The target is subunit IIB of a galactitol transporter from Bacillaceae, part of the bacterial phosphotransferase system. Its site pairs a helical face with the edge of a neighbouring strand, and the binder is a nanobody.

Target sequence: MNKIIVACGTGVATSTSVIEQIREYLESNGYQAEFYQCRTSEIASQIQSVNPDVIVSTAEVNLDTDIPVLRGVPFLTGLGVEEVNEEIKSYLQRG

Starting nanobody: QVQLQESGGGLVQAGGSLRLSCAASGTGARILYMGWYRQAPGKERELVASIISDGSTNYADSVKGRFTISRDNAKNTVYLQMNSLKPEDTAVYYCAVSVLDPTEGYKYYRYWGQGTQVTVSS

The predicted pose of the binder on its target:
Amino acid sequence: MNKIIVACGTGVATSTSVIEQIREYLESNGYQAEFYQCRTSEIASQIQSVNPDVIVSTAEVNLDTDIPVLRGVPFLTGLGVEEVNEEIKSYLQRG
Amino acid sequence: QVQLQESGGGLVQAGGSLRLSCAASGTGARILYMGWYRQAPGKERELVASIISDGSTNYADSVKGRFTISRDNAKNTVYLQMNSLKPEDTAVYYCAVSVLDPTEGYKYYRYWGQGTQVTVSS
């Protein structure tokens, strides 16, 4: 099962919006994922418990990790959304 | 686990109105997202309208100006007021909710209703 951490600096509503945009794109392309939502300060601890395939963060993240960390700002601005969704998909397995 | 109870579907003439309701029960977790989706025969399920915990809403272009989503947080219930109905609105309408369960590593759970039929005759 694909696993995605979505992290924002503040506001549960912001990360909820990002998750739902990613879910809609993935499902329309035949992908499924479990989503985990946290603050950016919590990402390091959540990596250990979740073991995600990809992390999407709306704020800058400085972590020493092999897990891809993608910038989620496009989901807030509406610019470059397809490009970031395609990059997310590139780390996942279909089905 | 979360249980969703949908109501308000039925048969209506074009130009008419219906109001869908979906009540969520079985969780103490805060409901972050509530939405209505629809699926017509032979088509993929599509988002109709959604509302998130800060009150912001989203609508499919095909329903803007005709449908209104709202929620009652005290009752954990989402509504879809459907006005000026057209035959192309005919579909099974599904309620969806999402919750965050902090006891499972902040896992974001999605639950679906069983669907309610809306049929708009010309």
């Amino acid at each position: 099962m694909n696993k995605i951490i979505v992290a924002c600096g503040t506001g549960v509503a912001t990360s909820t919006s990002v998750i739902e945009q990613i879910r809609e794109y993935l499902e329309s392309n035949g992908y499924q994922a479990e989503f985990y939502q946290c603050r950016t300060s919590e990402i390091a601890s959540q990596i250990q418990s979740v073991n995600p395939d990809v992390i999407v963060s709306t704020a800058e993240v400085n972590l020493d990790t092999d897990i891809p960390v993608l910038r989620g700002v496009p989901f807030l601005t509406g610019l470059g959304v397809e490009e970031v969704n395609e990059e997310i998909k590139s780390y996942l397995q279909r089905g | 686990q979360v249980q969703l109870q949908e109501s308000g579907g039925g048969l209506v003439q074009a130009g008419g109105s219906l109001r869908l309701s979906c009540a969520a029960s079985g969780t103490g977790a805060r409901i972050l997202y509530m939405g209505w989706y629809r699926q017509a025969p032979g088509k993929e399920r599509e988002l109709v309208a959604s509302i998130i915990s800060d009150g912001s809403t989203n609508y499919a272009d095909s329903v803007k100006g005709r449908f209104t989503i709202s929620r009652d947080n005290a009752k954990n219930t989402v509504y879809l007021q459907m006005n000026s109905l057209k035959p192309e609105d005919t579909a099974v309408y599904y309620c969806a909710v999402s919750v965050l369960d902090p006891t499972e590593g902040y896992k974001y759970y999605r639950y679906w209703g069983q669907g309610t039929q809306v049929t708009v005759s010309s």

Numbering runs sequentially along each chain, without an antibody scheme. All structures and outcomes here are computed predictions, untested by experiment.

At the start, binder L32 in CDR1 rests on target V12, while I52 and D54 in CDR2 meet target A13. Binder Y33, S98, Y108 and R110 surround target E20. In CDR3, Y106 and Y108 form backbone hydrogen bonds with target Q37 and F35, respectively, and binder K107 makes a salt bridge with target E34. Each design makes replacements in the running best, initially this nanobody.

## Design 1: Y33N/S98N

If the Y33N/S98N variant were made, would it lose grip on the target?

Result: Yes, its predicted grip loosens greatly. Binder Y33 lies against target E20 and binder S98 hydrogen-bonds to it, but with two asparagines the nanobody cannot be placed reliably. Asparagine can donate hydrogen bonds too, so the trouble may be geometry or the missing ring. Neither replacement is kept.

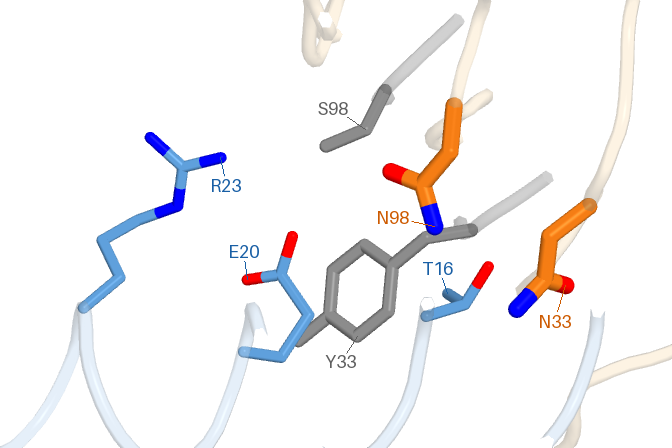
Y33N/S98N beside target T16, E20 and R23, with old side chains gray, new ones orange and target residues blue. Here and below, any dashes link polar atoms that lie close in one sampled model; the text follows the consensus of the predictions, so the two can differ.

## Design 2: S53I/G105S

In terms of binding, is S53I/G105S an improvement or a regression over the running best?

Result: A predicted improvement, and both replacements carry forward. Binder S53 only grazes target A13, whereas I53 settles against it, a plausible hydrophobic gain. Binder position 105 remains in light contact with target Y36, Q46 and V50. Elsewhere, binder I52 gains target S17 and binder L32 leaves target V12. The pairing leaves each replacement's share unknown.

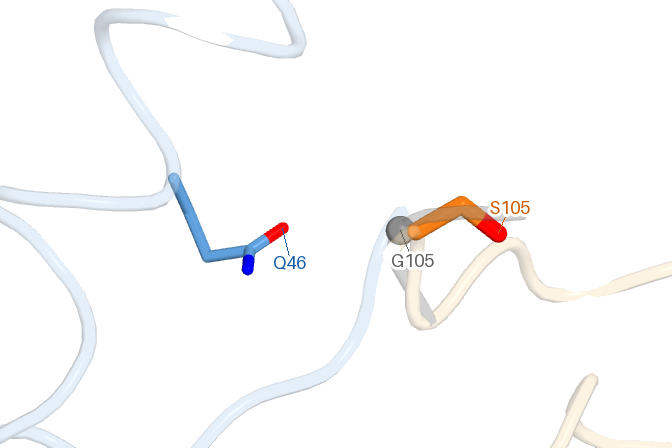
G105S beside target Q46.

## Design 3: I52T/S98D/K107R

If I52T/S98D/K107R were adopted, would it be worth keeping for binding purposes?

Result: No, predicted binding declines steeply. In the running best, I52 covers target A13, T16 and S17, binder S98 bonds to target E20, and binder K107 pairs with target E34. The variant has no dependable bound arrangement. Aspartate beside a glutamate suggests repulsion, although any of the three replacements could contribute.

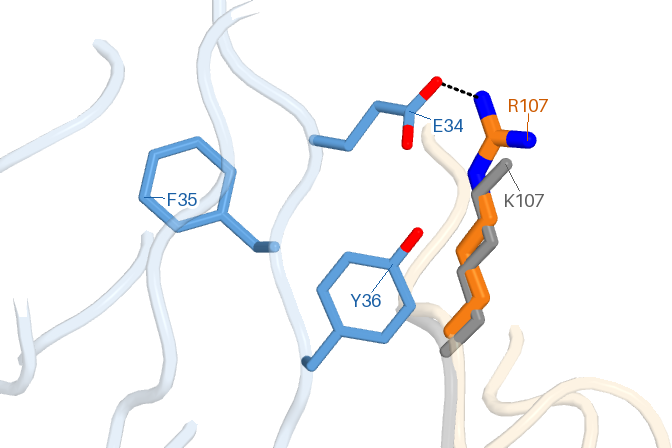
K107R near target E34, F35 and Y36.

## Design 4: S98Y/Y106L/K107R

True or false: S98Y/Y106L/K107R would cost the binder some of its binding?

Result: True, much of the predicted binding is lost. No trustworthy complex emerges, so new contacts cannot be read. Tyrosine may be too bulky where binder S98 meets target E20, and leucine removes the binder Y106 side chain that leans on target Q46. K107R preserves the charge, but its own effect is unresolved.

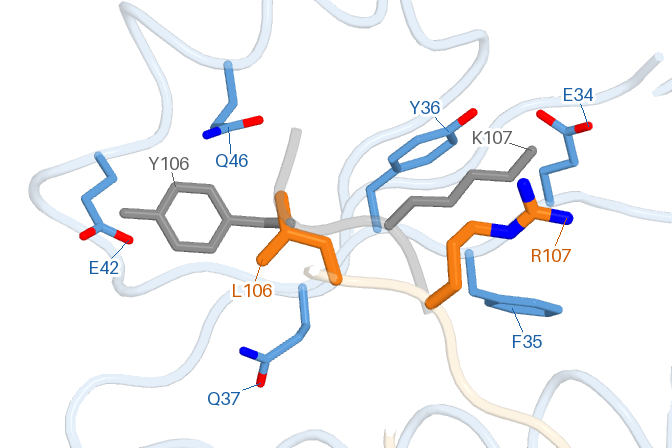
Y106L/K107R with target E34, Y36, Q37 and Q46.

## Design 5: L100Y/Y106Q

Would the nanobody lose grip with L100Y/Y106Q?

Result: Yes, its modelled grip is far looser. Beforehand, binder L100 rests against target Q37, and binder Y106 bonds to that residue's backbone while touching target Q46. Afterwards the placement is uncertain. Changing two neighbours of the strand may unsettle CDR3, but the contacts cannot show how.

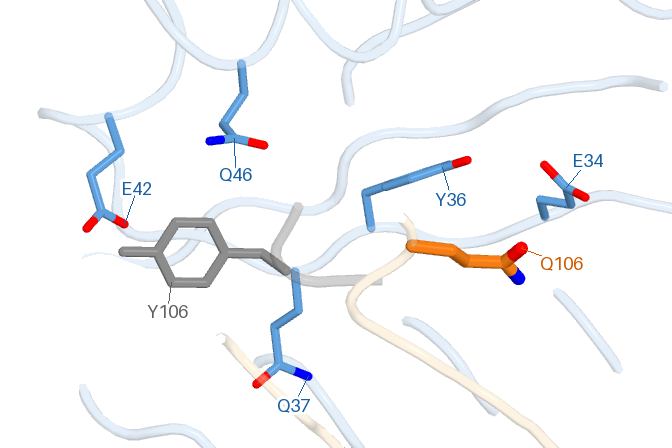
Y106Q laid onto the earlier design's pose, near target Y36, Q37 and Q46.

## Design 6: L32I/E104N/Y108R

Is L32I/E104N/Y108R an improvement or a regression in binding?

Result: A predicted regression. Binder Y108 spans target T16, I19, E20 and F35 and hydrogen-bonds to E20. Arginine keeps the backbone bond to target F35 but abandons the helix for target Q37, which binder L100 releases. Binder N104 loses the backbone hydrogen bond that E104 makes to target Q46. These losses seem to outweigh new contacts from binder I32 to target V12 and binder Y106 to target C38.

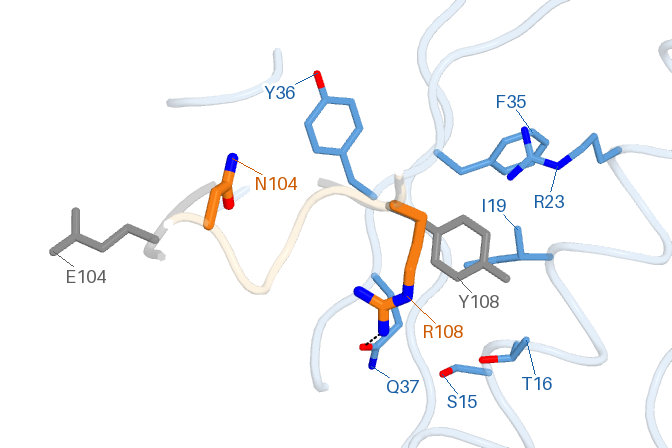
E104N/Y108R with target T16, I19, F35 and Q37.

## Design 7: R30G/Y108P

Would R30G/Y108P be worth keeping for binding?

Result: No, computed binding falls sharply. The nanobody docks differently, with P108 against target L76, and the faint touch of binder R30 on target V12 disappears. Proline has no backbone NH and restricts the chain's shape, so it probably disrupts pairing with target F35, though the glycine may also matter.

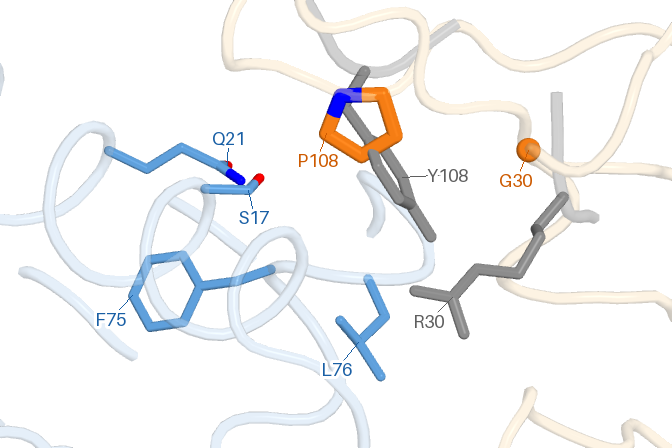
R30G/Y108P with the old binder laid onto the new pose, near target S17, Q21, F75 and L76.

## Design 8: L100Y/Y106S/Y108I

True or false: L100Y/Y106S/Y108I would cost some binding?

Result: False; predicted binding is about the same, and the running best stays. Binder S106 and I108 keep the backbone bonds to target Q37 and F35. The serine hydrogen-bonds to target Q46, while the isoleucine gives up the helix and lies along the strand. Binder Y100 merely brushes target V12 and Q37, binder L32 regains target V12, and binder I52 loses target A13 and S17. Apparently both original tyrosines can go when backbone pairing survives and other contacts compensate.

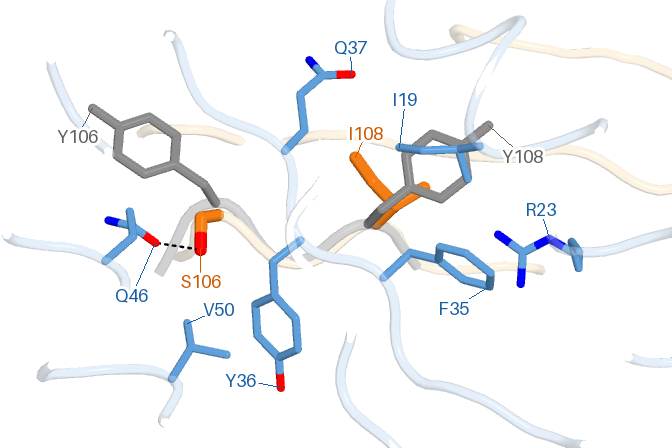
Y106S/Y108I beside target F35, Y36, Q37 and Q46.

## Design 9: S105N/Y108R

If S105N/Y108R were made, would the grip weaken?

Result: Yes, the predicted grip weakens severely. Binder S105 has little contact to lose, whereas binder Y108 bridges helix and strand, and the variant finds no convincing placement. A second setback with Y108R suggests arginine suits this spot poorly, perhaps because target R23 is nearby, but neither design tests it alone.

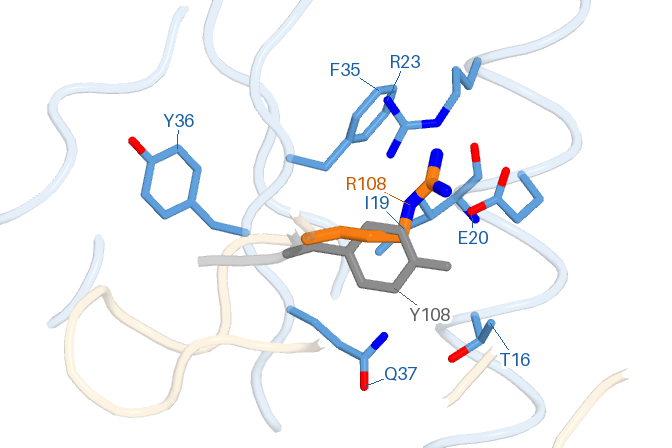
Y108R laid onto the earlier design's pose, among target I19, E20, R23 and F35.

## Design 10: L32F/S98R/Y108L

Does L32F/S98R/Y108L improve on the running best's binding, or regress?

Result: A large predicted regression. The replaced binder residues all touch the helix, L32 at target T16 and both S98 and Y108 at target E20, and no reliable complex remains. Arginine might seem a natural partner for glutamate, yet it may not fit where serine does. The other replacements cloud that reading.

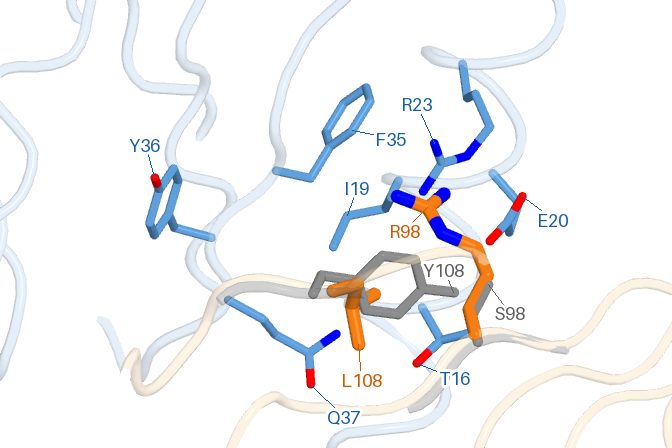
S98R/Y108L laid onto the earlier design's pose, near target T16, E20, R23 and F35.

## Design 11: L32F/I53T

If L32F/I53T were adopted, would binding justify keeping it?

Result: No, expected binding drops a long way. Binder F32 keeps target T16 and adds V12, but binder T53 scarcely reaches target A13, and binder I52 loses it too. Polar threonine may cover that alanine poorly, or the larger ring may nudge CDR2 away.

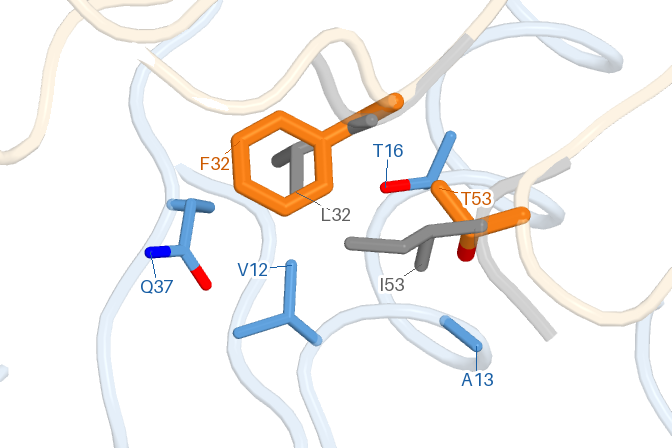
L32F/I53T with target V12, A13, T16 and Q37.

## Design 12: S105G/Y109T

True or false: S105G/Y109T would sacrifice some binding?

Result: False; it gains predicted binding and becomes the running best. The restored binder G105 makes a backbone hydrogen bond to target Q46, which serine only skims, perhaps because glycine lets the loop turn more freely. Binder L32 recovers target V12. Binder position 109 has no lasting contact before or after, yet it may help shape the loop, since the starting glycine lacks this bond.

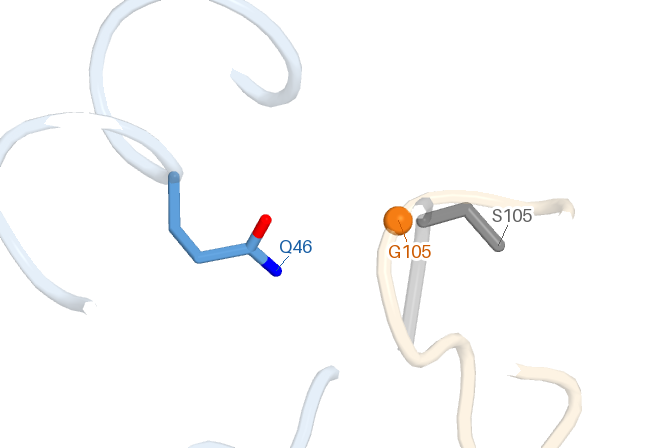
S105G beside target Q46.

## Design 13: L32K/Y108H

Would an L32K/Y108H variant lose its hold on the target?

Result: Yes, its predicted hold is much weaker. Binder H108 retains most of tyrosine's contacts and bonds to target Q37, but no longer reaches target E20. Binder K32 still meets target V12, while binder I52 slips off target A13. The missing glutamate bond and a charge beside valine are both plausible costs.

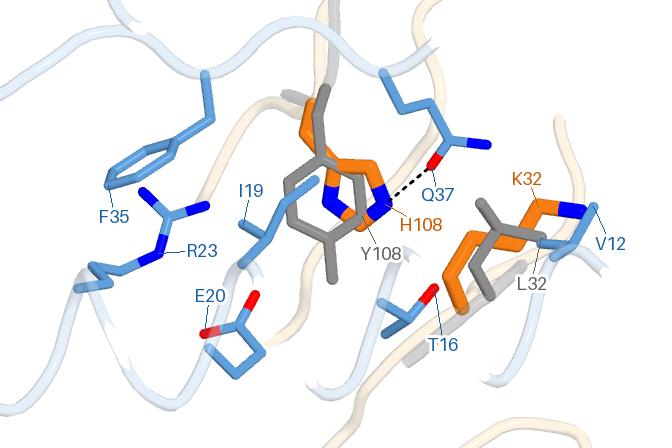
L32K/Y108H with target V12, T16, E20, F35 and Q37.

## Design 14: L32Y/Y106F

For binding, is L32Y/Y106F a step forward or back?

Result: A long step back, as modelled. Binder Y32 still touches target V12, and binder F106 keeps the backbone bond to target Q37. Binder I52 loses target S17, but the contacts do not explain so large a fall.

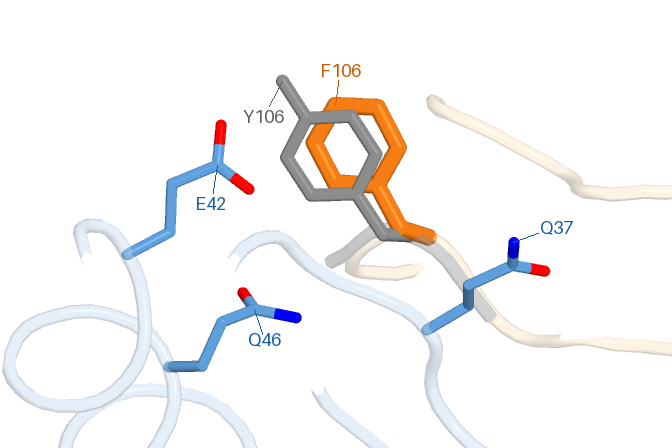
Y106F near target Q37, E42 and Q46.

## Design 15: I52Y/I53M

Is I52Y/I53M worth adopting for binding purposes?

Result: No, predicted binding declines. Binder Y52 keeps target T16 and S17 but trades A13 for E20, and binder M53 makes no consistent contact. Both isoleucines lie on target A13 beforehand, so their compact branched shapes may suit that small hydrophobic patch better.

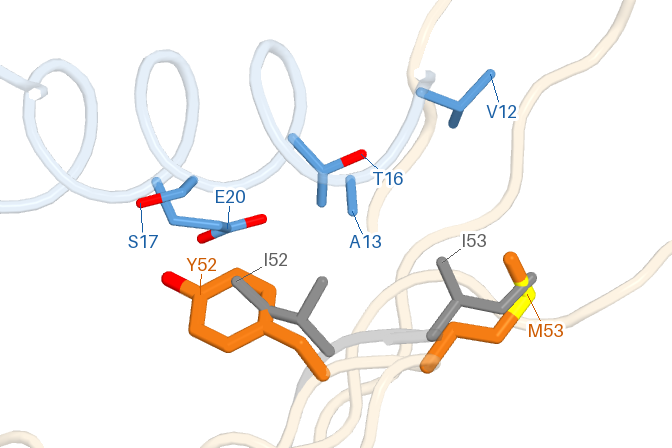
I52Y/I53M beside target A13, T16, S17 and E20.

## Design 16: A29G/D101Y/T103S

True or false: A29G/D101Y/T103S would cost the nanobody some binding?

Result: False; predicted binding improves, and all three replacements are kept. Binder position 29 in CDR1 and positions 101 and 103 in CDR3 have no persistent target contact before or after, and binder I53 even loses target A13. Loop shape or charge may matter, but the contacts leave the gain unexplained.

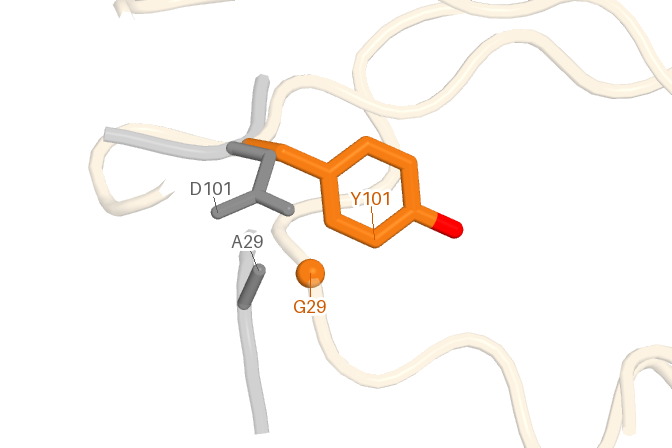
A29G/D101Y, with no target residue close enough to draw.

## What the target asks of a binder

The overall best is design 16, with far better predicted binding than the start and a confidently modelled interface. It carries A29G/S53I/D101Y/T103S/Y109T, position 105 having returned to glycine.

Final nanobody: QVQLQESGGGLVQAGGSLRLSCAASGTGGRILYMGWYRQAPGKERELVASIIIDGSTNYADSVKGRFTISRDNAKNTVYLQMNSLKPEDTAVYYCAVSVLYPSEGYKYTRYWGQGTQVTVSS

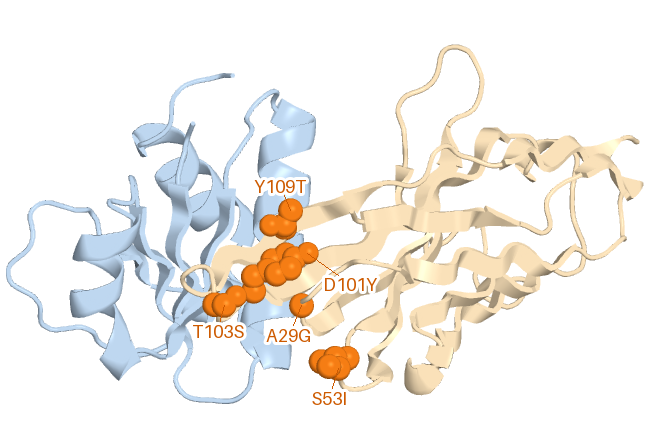
The whole final complex, target pale blue and binder pale orange, with side chains that differ from the start as orange spheres.

The predictions favor a binder that holds helix and strand together. Along the strand, they favor backbone pairing from binder positions 106 and 108 to target Q37 and F35, with binder L100 against target Q37, positive K107 facing target E34, and flexible G105 near target Q46. Around target E20, they favor the binder's aromatic Y33, small hydrogen-bonding S98, positive R110 and Y108, whose ring and hydroxyl reach the helix. Isoleucine at 108 manages parity in one combination. Over target V12 and A13, they favor branched hydrophobic residues at binder positions 32, 52 and 53.

They disfavor designs that replace binder S98, put aromatic or charged residues at 32, or put proline, arginine or histidine at 108. Loop positions without direct contact appear worth varying. Because every design combines replacements, each of these single-position preferences remains an inference.